The target was the type I restriction enzyme R protein N-terminal domain-containing protein from Halococcus thailandensis.

Target sequence: MNEKNVEFKIIQPLIEILGWDLYMDVESEYTVQVGSKRYRVDYALSVGEAPDIFVEAKSSSSNLNGEYQDQLTSYMHQTGTDWGLLTNGNRFQILKLNVESKLADNSVLAEFFIGDIEQEHLSLANSSD

Starting nanobody, numbered sequentially along the chain: QVQLQESGGGLVQAGGSLRLSCAASGSISSFNIMGWYRQAPGKQRELLASILSSGTTNYADSVKDRFTISRDNAKNTVYLQINSLKPEDTAVYYCNSLQLSRGRLPSDYWGQGTQVTVSS

All structures and binding effects described here were computed rather than measured.

The first design carried G103Q in CDR3, which the predictions placed above the starting sequence. Binder G103 had formed a backbone hydrogen bond with target L18, whereas the glutamine made no steady contact. Elsewhere, binder L100 gained a backbone hydrogen bond to target W20 and packed against target I53, so the benefit may have come from a resettled loop. This design became the parent sequence.

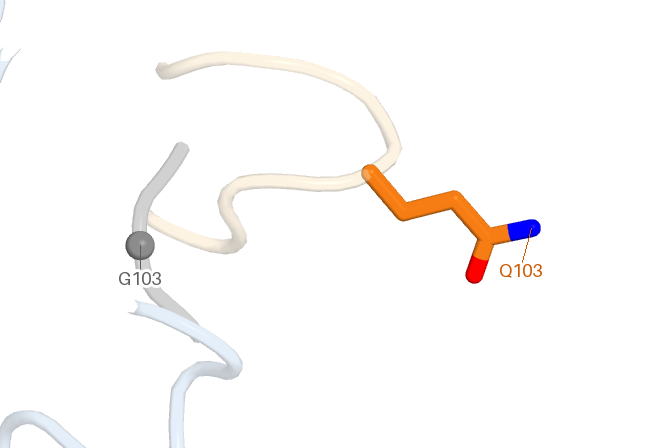
G103Q is shown with the old binder laid onto the new pose, the old residue gray and the new orange; target residues, blue in the close-ups, are too distant to appear here. Only one of the repeated predictions is pictured each time, with dashes for its possible hydrogen bonds; the text goes by what most predictions agree on, which may be fewer bonds.

Judged against the parent sequence, a design combining S53K in CDR2 with P106A in CDR3 had a far looser predicted hold on the target. K53 still bonded to target E120, through its backbone. Binder P106 had packed against target W20, D52, I53 and W83, but alanine reached only the last two. Poorer filling of this largely hydrophobic site was a plausible cause, although the lysine could also have contributed.

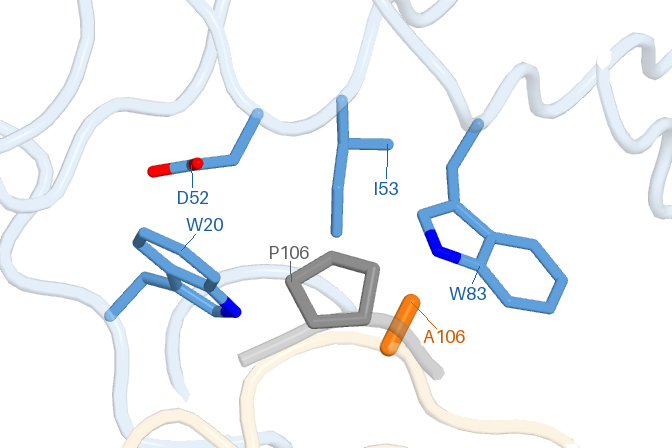
P106A is shown with target W20, D52, I53 and W83.

The CDR2 design with S50T and S53W was predicted to bind more avidly than the parent sequence. Serine and threonine at position 50 both only grazed target E111. The large W53 added packing against target S123 while bonding to target E120 through its backbone, and binder S30 gained contact with target L124. The added surface may have helped, and both substitutions were carried forward.

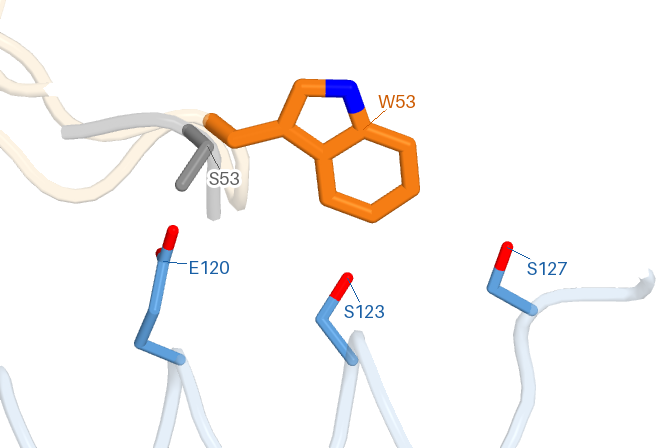
S53W is shown with target E120, S123 and S127.

With the new parent sequence as the baseline, L52I in CDR2 sharply lowered predicted affinity. Leucine had rested against target E120, whereas isoleucine met target F112 and D116 in a shifted pose. Binder W53 and S54 lost their backbone hydrogen bonds to E120, suggesting that branching closer to the backbone disturbed this version of the loop.

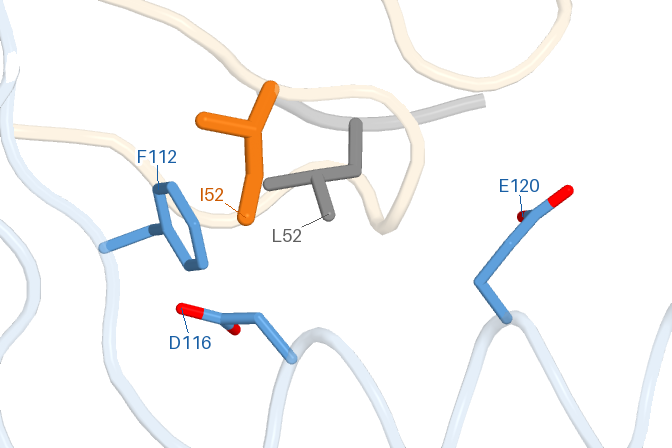
L52I is shown with target F112, D116 and E120.

All told, the CDR3 design with S101Y and P106W was predicted to bind more weakly than the parent sequence. Position 101 remained marginal to the interface. Despite its size, W106 retained target I53 and W83 but lost target W20. The pose shifted and binder I33 left target F112, so the extra aromatic bulk apparently fitted poorly. Neither substitution was kept.

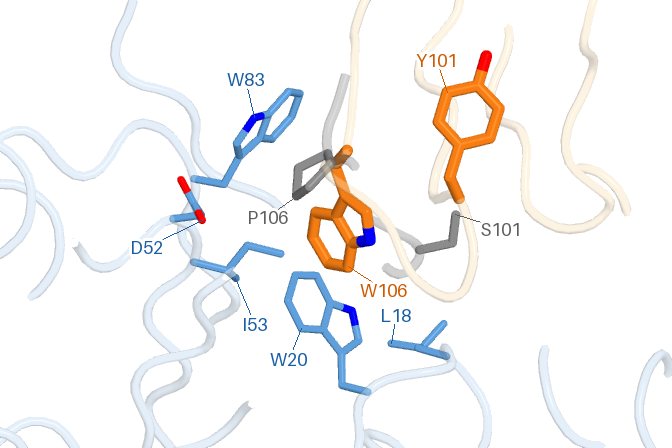
P106W and S101Y are shown with target L18, W20, D52, I53 and W83.

The next design joined L52I and S54M in CDR2 with D108E in CDR3, and the predictions ranked it above the parent sequence. In a shifted pose, I52 packed against target F112 and I114. M54 traded serine's hydrogen bonds to target E120 for packing on target I114, G115 and E120. The longer E108 preserved a salt bridge with target K96 and also packed against it, while binder residues 29 to 31 in CDR1 engaged target D129.

Since L52I had fared badly alone, its effect seemed to depend on context, perhaps on sharing a hydrophobic patch with methionine. All three substitutions entered the parent sequence.

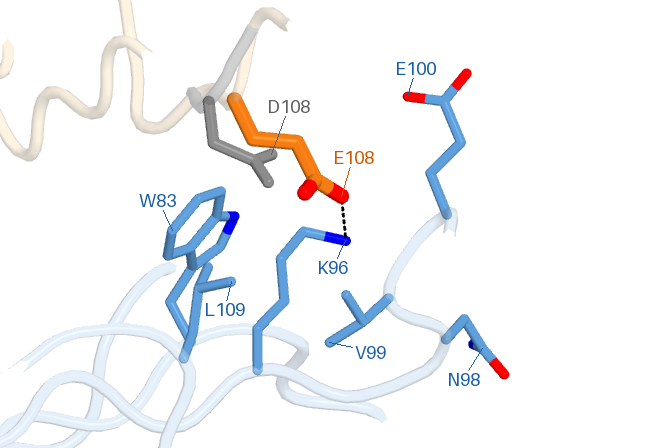
D108E is shown with target W83, K96, N98, V99, E100 and L109.

Against this parent sequence, a design with I28L and S29R in CDR1 and L100I in CDR3 had a much looser modelled grip. Position 28 made no steady contact with either side chain, and R29 lost serine's hydrogen bond to target D129. Binder L100 had bonded through its backbone to target W20 and packed against target I53, W83, L85 and I94. Isoleucine kept only W83 and added target L18, suggesting that shape mattered as well as hydrophobicity, though the substitutions were not separated.

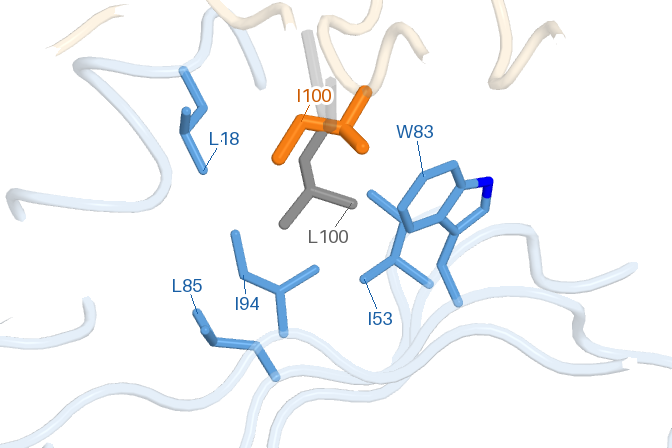
L100I is shown with target L18, I53, W83, L85 and I94.

A design with S30N in CDR1 and S101E and R102Y in CDR3 was expected to bind far less avidly than the parent sequence. Binder S30 and S101 had hydrogen-bonded to target D129. Binder R102 had formed a salt bridge with target D25 and a backbone bond with target L18, and had packed along target G19, W20 and V47. All these contacts vanished in a different pose. Losing a positive charge and adding a negative one probably suited these acidic surroundings poorly.

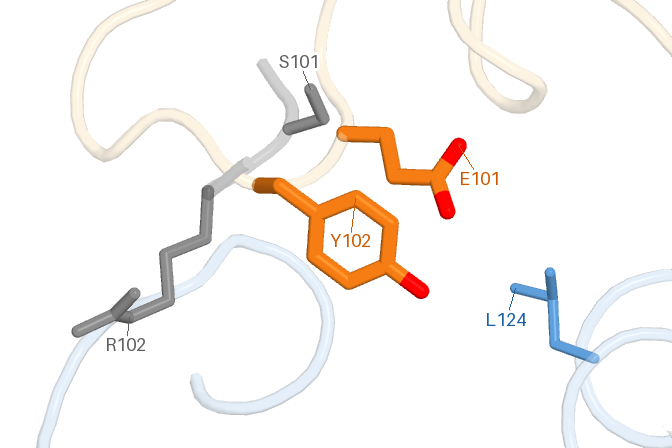
R102Y and S101E are shown near target L124, with the old binder laid onto the new pose.

E108S in CDR3 kept predicted affinity at about the level of the parent sequence. Serine still packed against target W83 but lost all contact with target K96. The salt bridge therefore appeared dispensable, possibly because exposed ion pairs gain little over being solvated. The parent sequence retained E108.

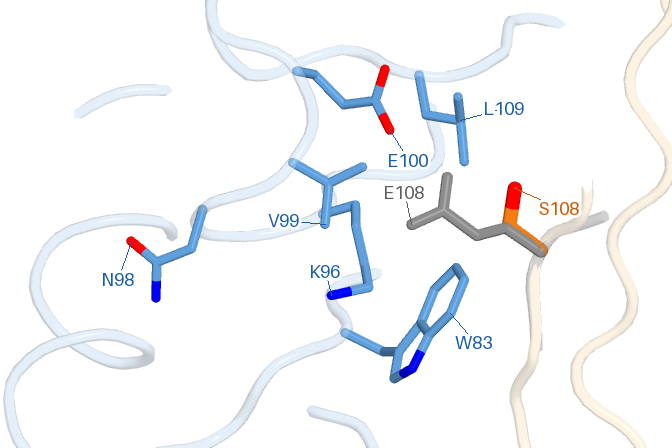
E108S is shown with target W83, K96, N98, V99, E100 and L109.

Overall, the P106M design was computed to bind much more weakly than the parent sequence. Like alanine and tryptophan at this CDR3 position, methionine contacted target I53 and W83 but missed target W20. CDR1 also let go of target D129. Proline's ring may have both fitted the site and constrained the loop in a way that a flexible side chain could not.

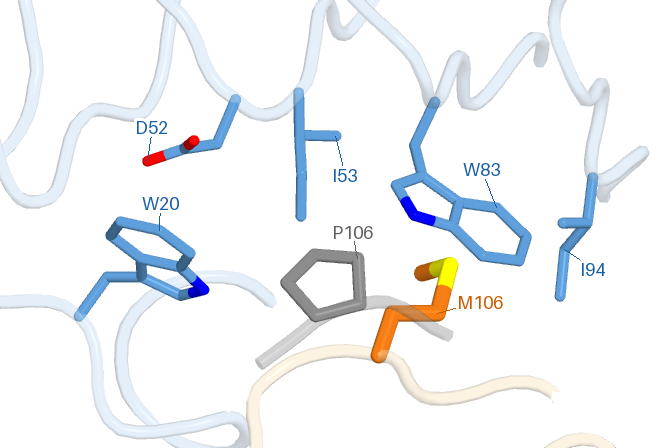
P106M is shown with target W20, D52, I53, W83 and I94.

The predictions put L100K, in CDR3, far below the parent sequence. Lysine made no steady contact where leucine had packed among target I53, W83, L85 and I94, and the nanobody adopted a different pose. Burying a charge in this nonpolar pocket would presumably have been costly.

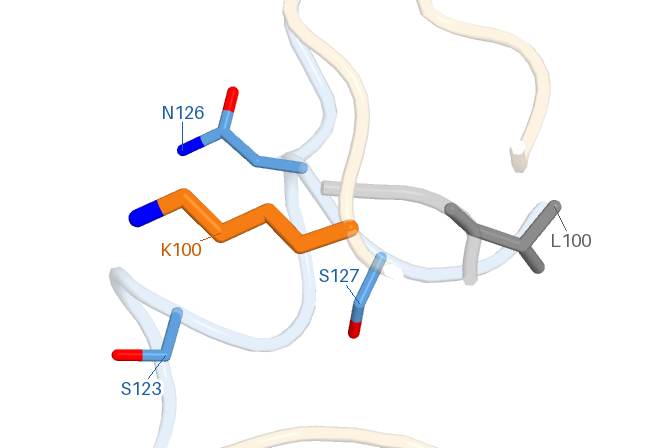
L100K is shown with target S123, N126 and S127, with the old binder laid onto the new pose.

Compared with the parent sequence, the CDR3 design with L98A and S107M had a far looser predicted hold. Binder L98 had spanned target W83, I94 and L109, whereas alanine reached only W83. M107 packed against target W20, D52, I53 and W83, much of it surface that P106 had covered. The pose shifted and CDR1 lost target D129. Either the shortened side chain or competition for the proline's site could have been responsible.

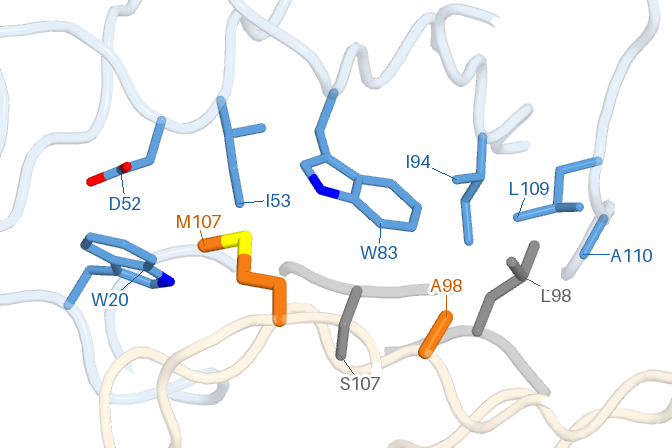
L98A and S107M are shown with target W20, D52, I53, W83, I94, L109 and A110.

The R102V design was expected to bind much less avidly than the parent sequence. Valine in CDR3 merely brushed target I17, L18 and G19 in a different pose. It offered neither the length to lie along target W20 and V47 nor the charge to pair with target D25, which probably explained the decline.

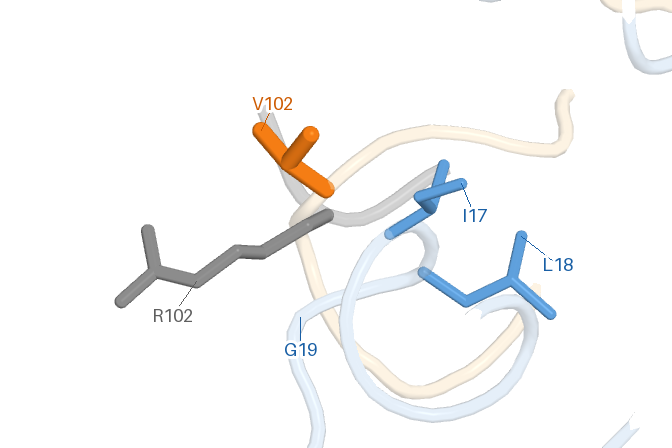
R102V is shown with target I17, L18 and G19, with the old binder laid onto the new pose.

Relative to the parent sequence, P106R in CDR3 greatly lowered modelled affinity. Arginine formed a salt bridge with target D52 but gave up proline's packing on target W20, I53 and W83, and the pose shifted. The ion pair apparently could not replace that nonpolar fit.

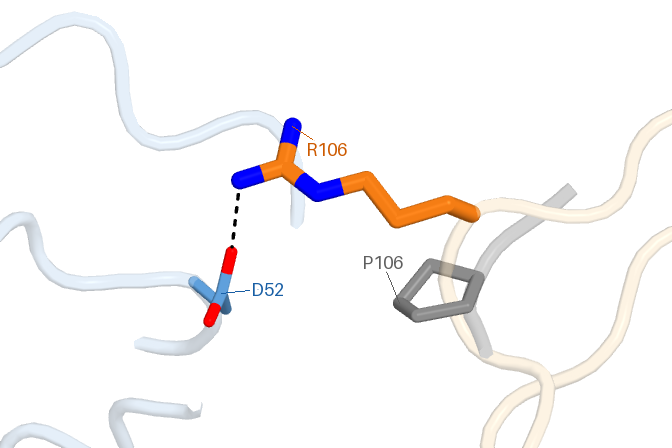
P106R is shown with target D52, with the old binder laid onto the new pose.

Taken together, S29D and I33E in CDR1 and T50A in CDR2 made predicted binding much weaker than that of the parent sequence. D29 lost the hydrogen bond to target D129, which it may have repelled. Binder I33 had packed against target I94 and F112, but the charged glutamate contacted only target A110. A50 lacked the hydroxyl with which threonine could bond to the backbone of target E111. Any of these losses might have mattered.

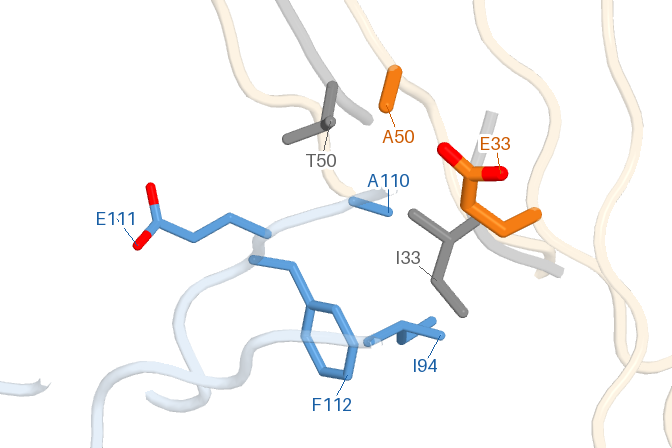
I33E and T50A are shown with target I94, A110, E111 and F112.

A design with S29T in CDR1, I52V in CDR2 and S101K in CDR3 was computed to fall far below the parent sequence. T29 and K101 both lost serine's hydrogen bond to target D129, and the lysine packed against target L18 instead. In the shifted pose, the shorter V52 kept target F112 but exchanged target I114 for D116. The contacts did not single out one cause.

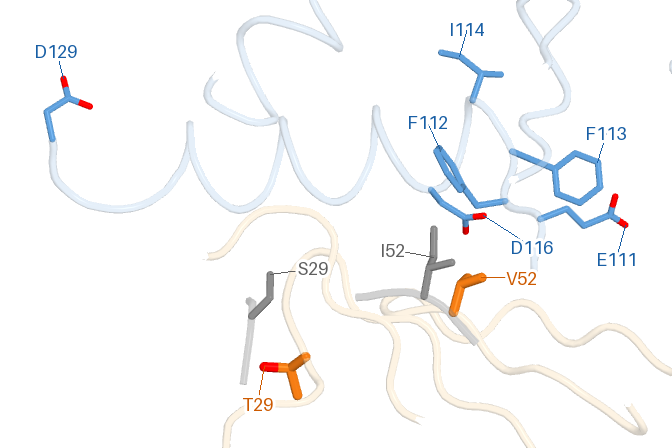
I52V and S29T are shown with target E111, F112, F113, I114, D116 and D129.

With R102Y alone in CDR3, the predicted hold was far looser than that of the parent sequence. Tyrosine packed against target I17 and L124 in a shifted pose, abandoning the salt bridge to target D25 and the backbone bond to target L18. Since neither valine nor tyrosine had served, the site seemed to need arginine's reach and charge.

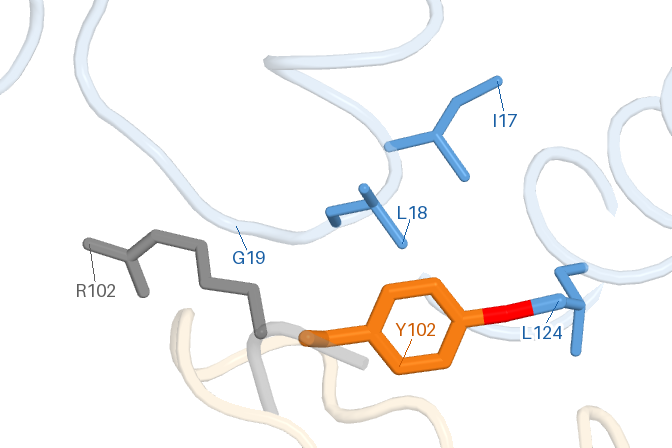
R102Y is shown with target I17, L18, G19 and L124, with the old binder laid onto the new pose.

The best design carried S50T, L52I, S53W, S54M, G103Q and D108E. It was predicted to bind far better than the starting nanobody, with a confidently modelled interface.

Final sequence: QVQLQESGGGLVQAGGSLRLSCAASGSISSFNIMGWYRQAPGKQRELLATIIWMGTTNYADSVKDRFTISRDNAKNTVYLQINSLKPEDTAVYYCNSLQLSRQRLPSEYWGQGTQVTVSS

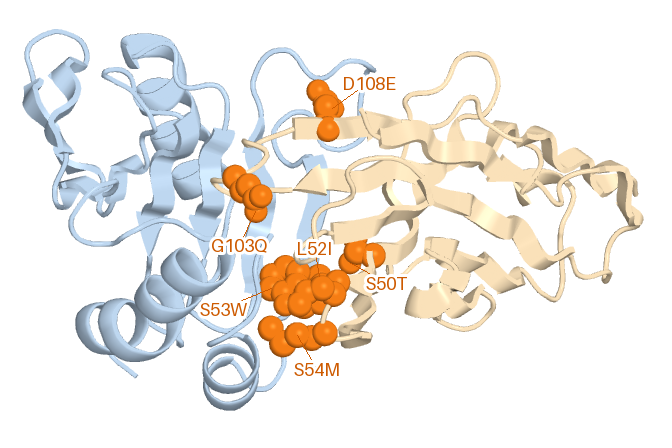
The final complex is shown with the target pale blue, the binder pale orange and the substituted side chains as orange spheres.

The predictions favored a binder that filled the hydrophobic surface around target W20, I53, W83, L85 and I94 with leucine at position 100 and proline at 106, while arginine at 102 reached target D25. Single substitutions supported these choices most directly. Combined substitutions suggested keeping nonpolar L98 and I33 beside target I94, and I52 together with M54 against target I114. They also supported T50 and W53 as a pair, and serines at 29, 30 and 101 near target D129, which binder Q103 also contacted in the final model. The salt bridge from position 108 appeared optional. The changes to avoid were charges at the nonpolar sites, replacement of the proline or arginine, and acidic side chains near target D129. Even exchanges between leucine and isoleucine could not be assumed safe.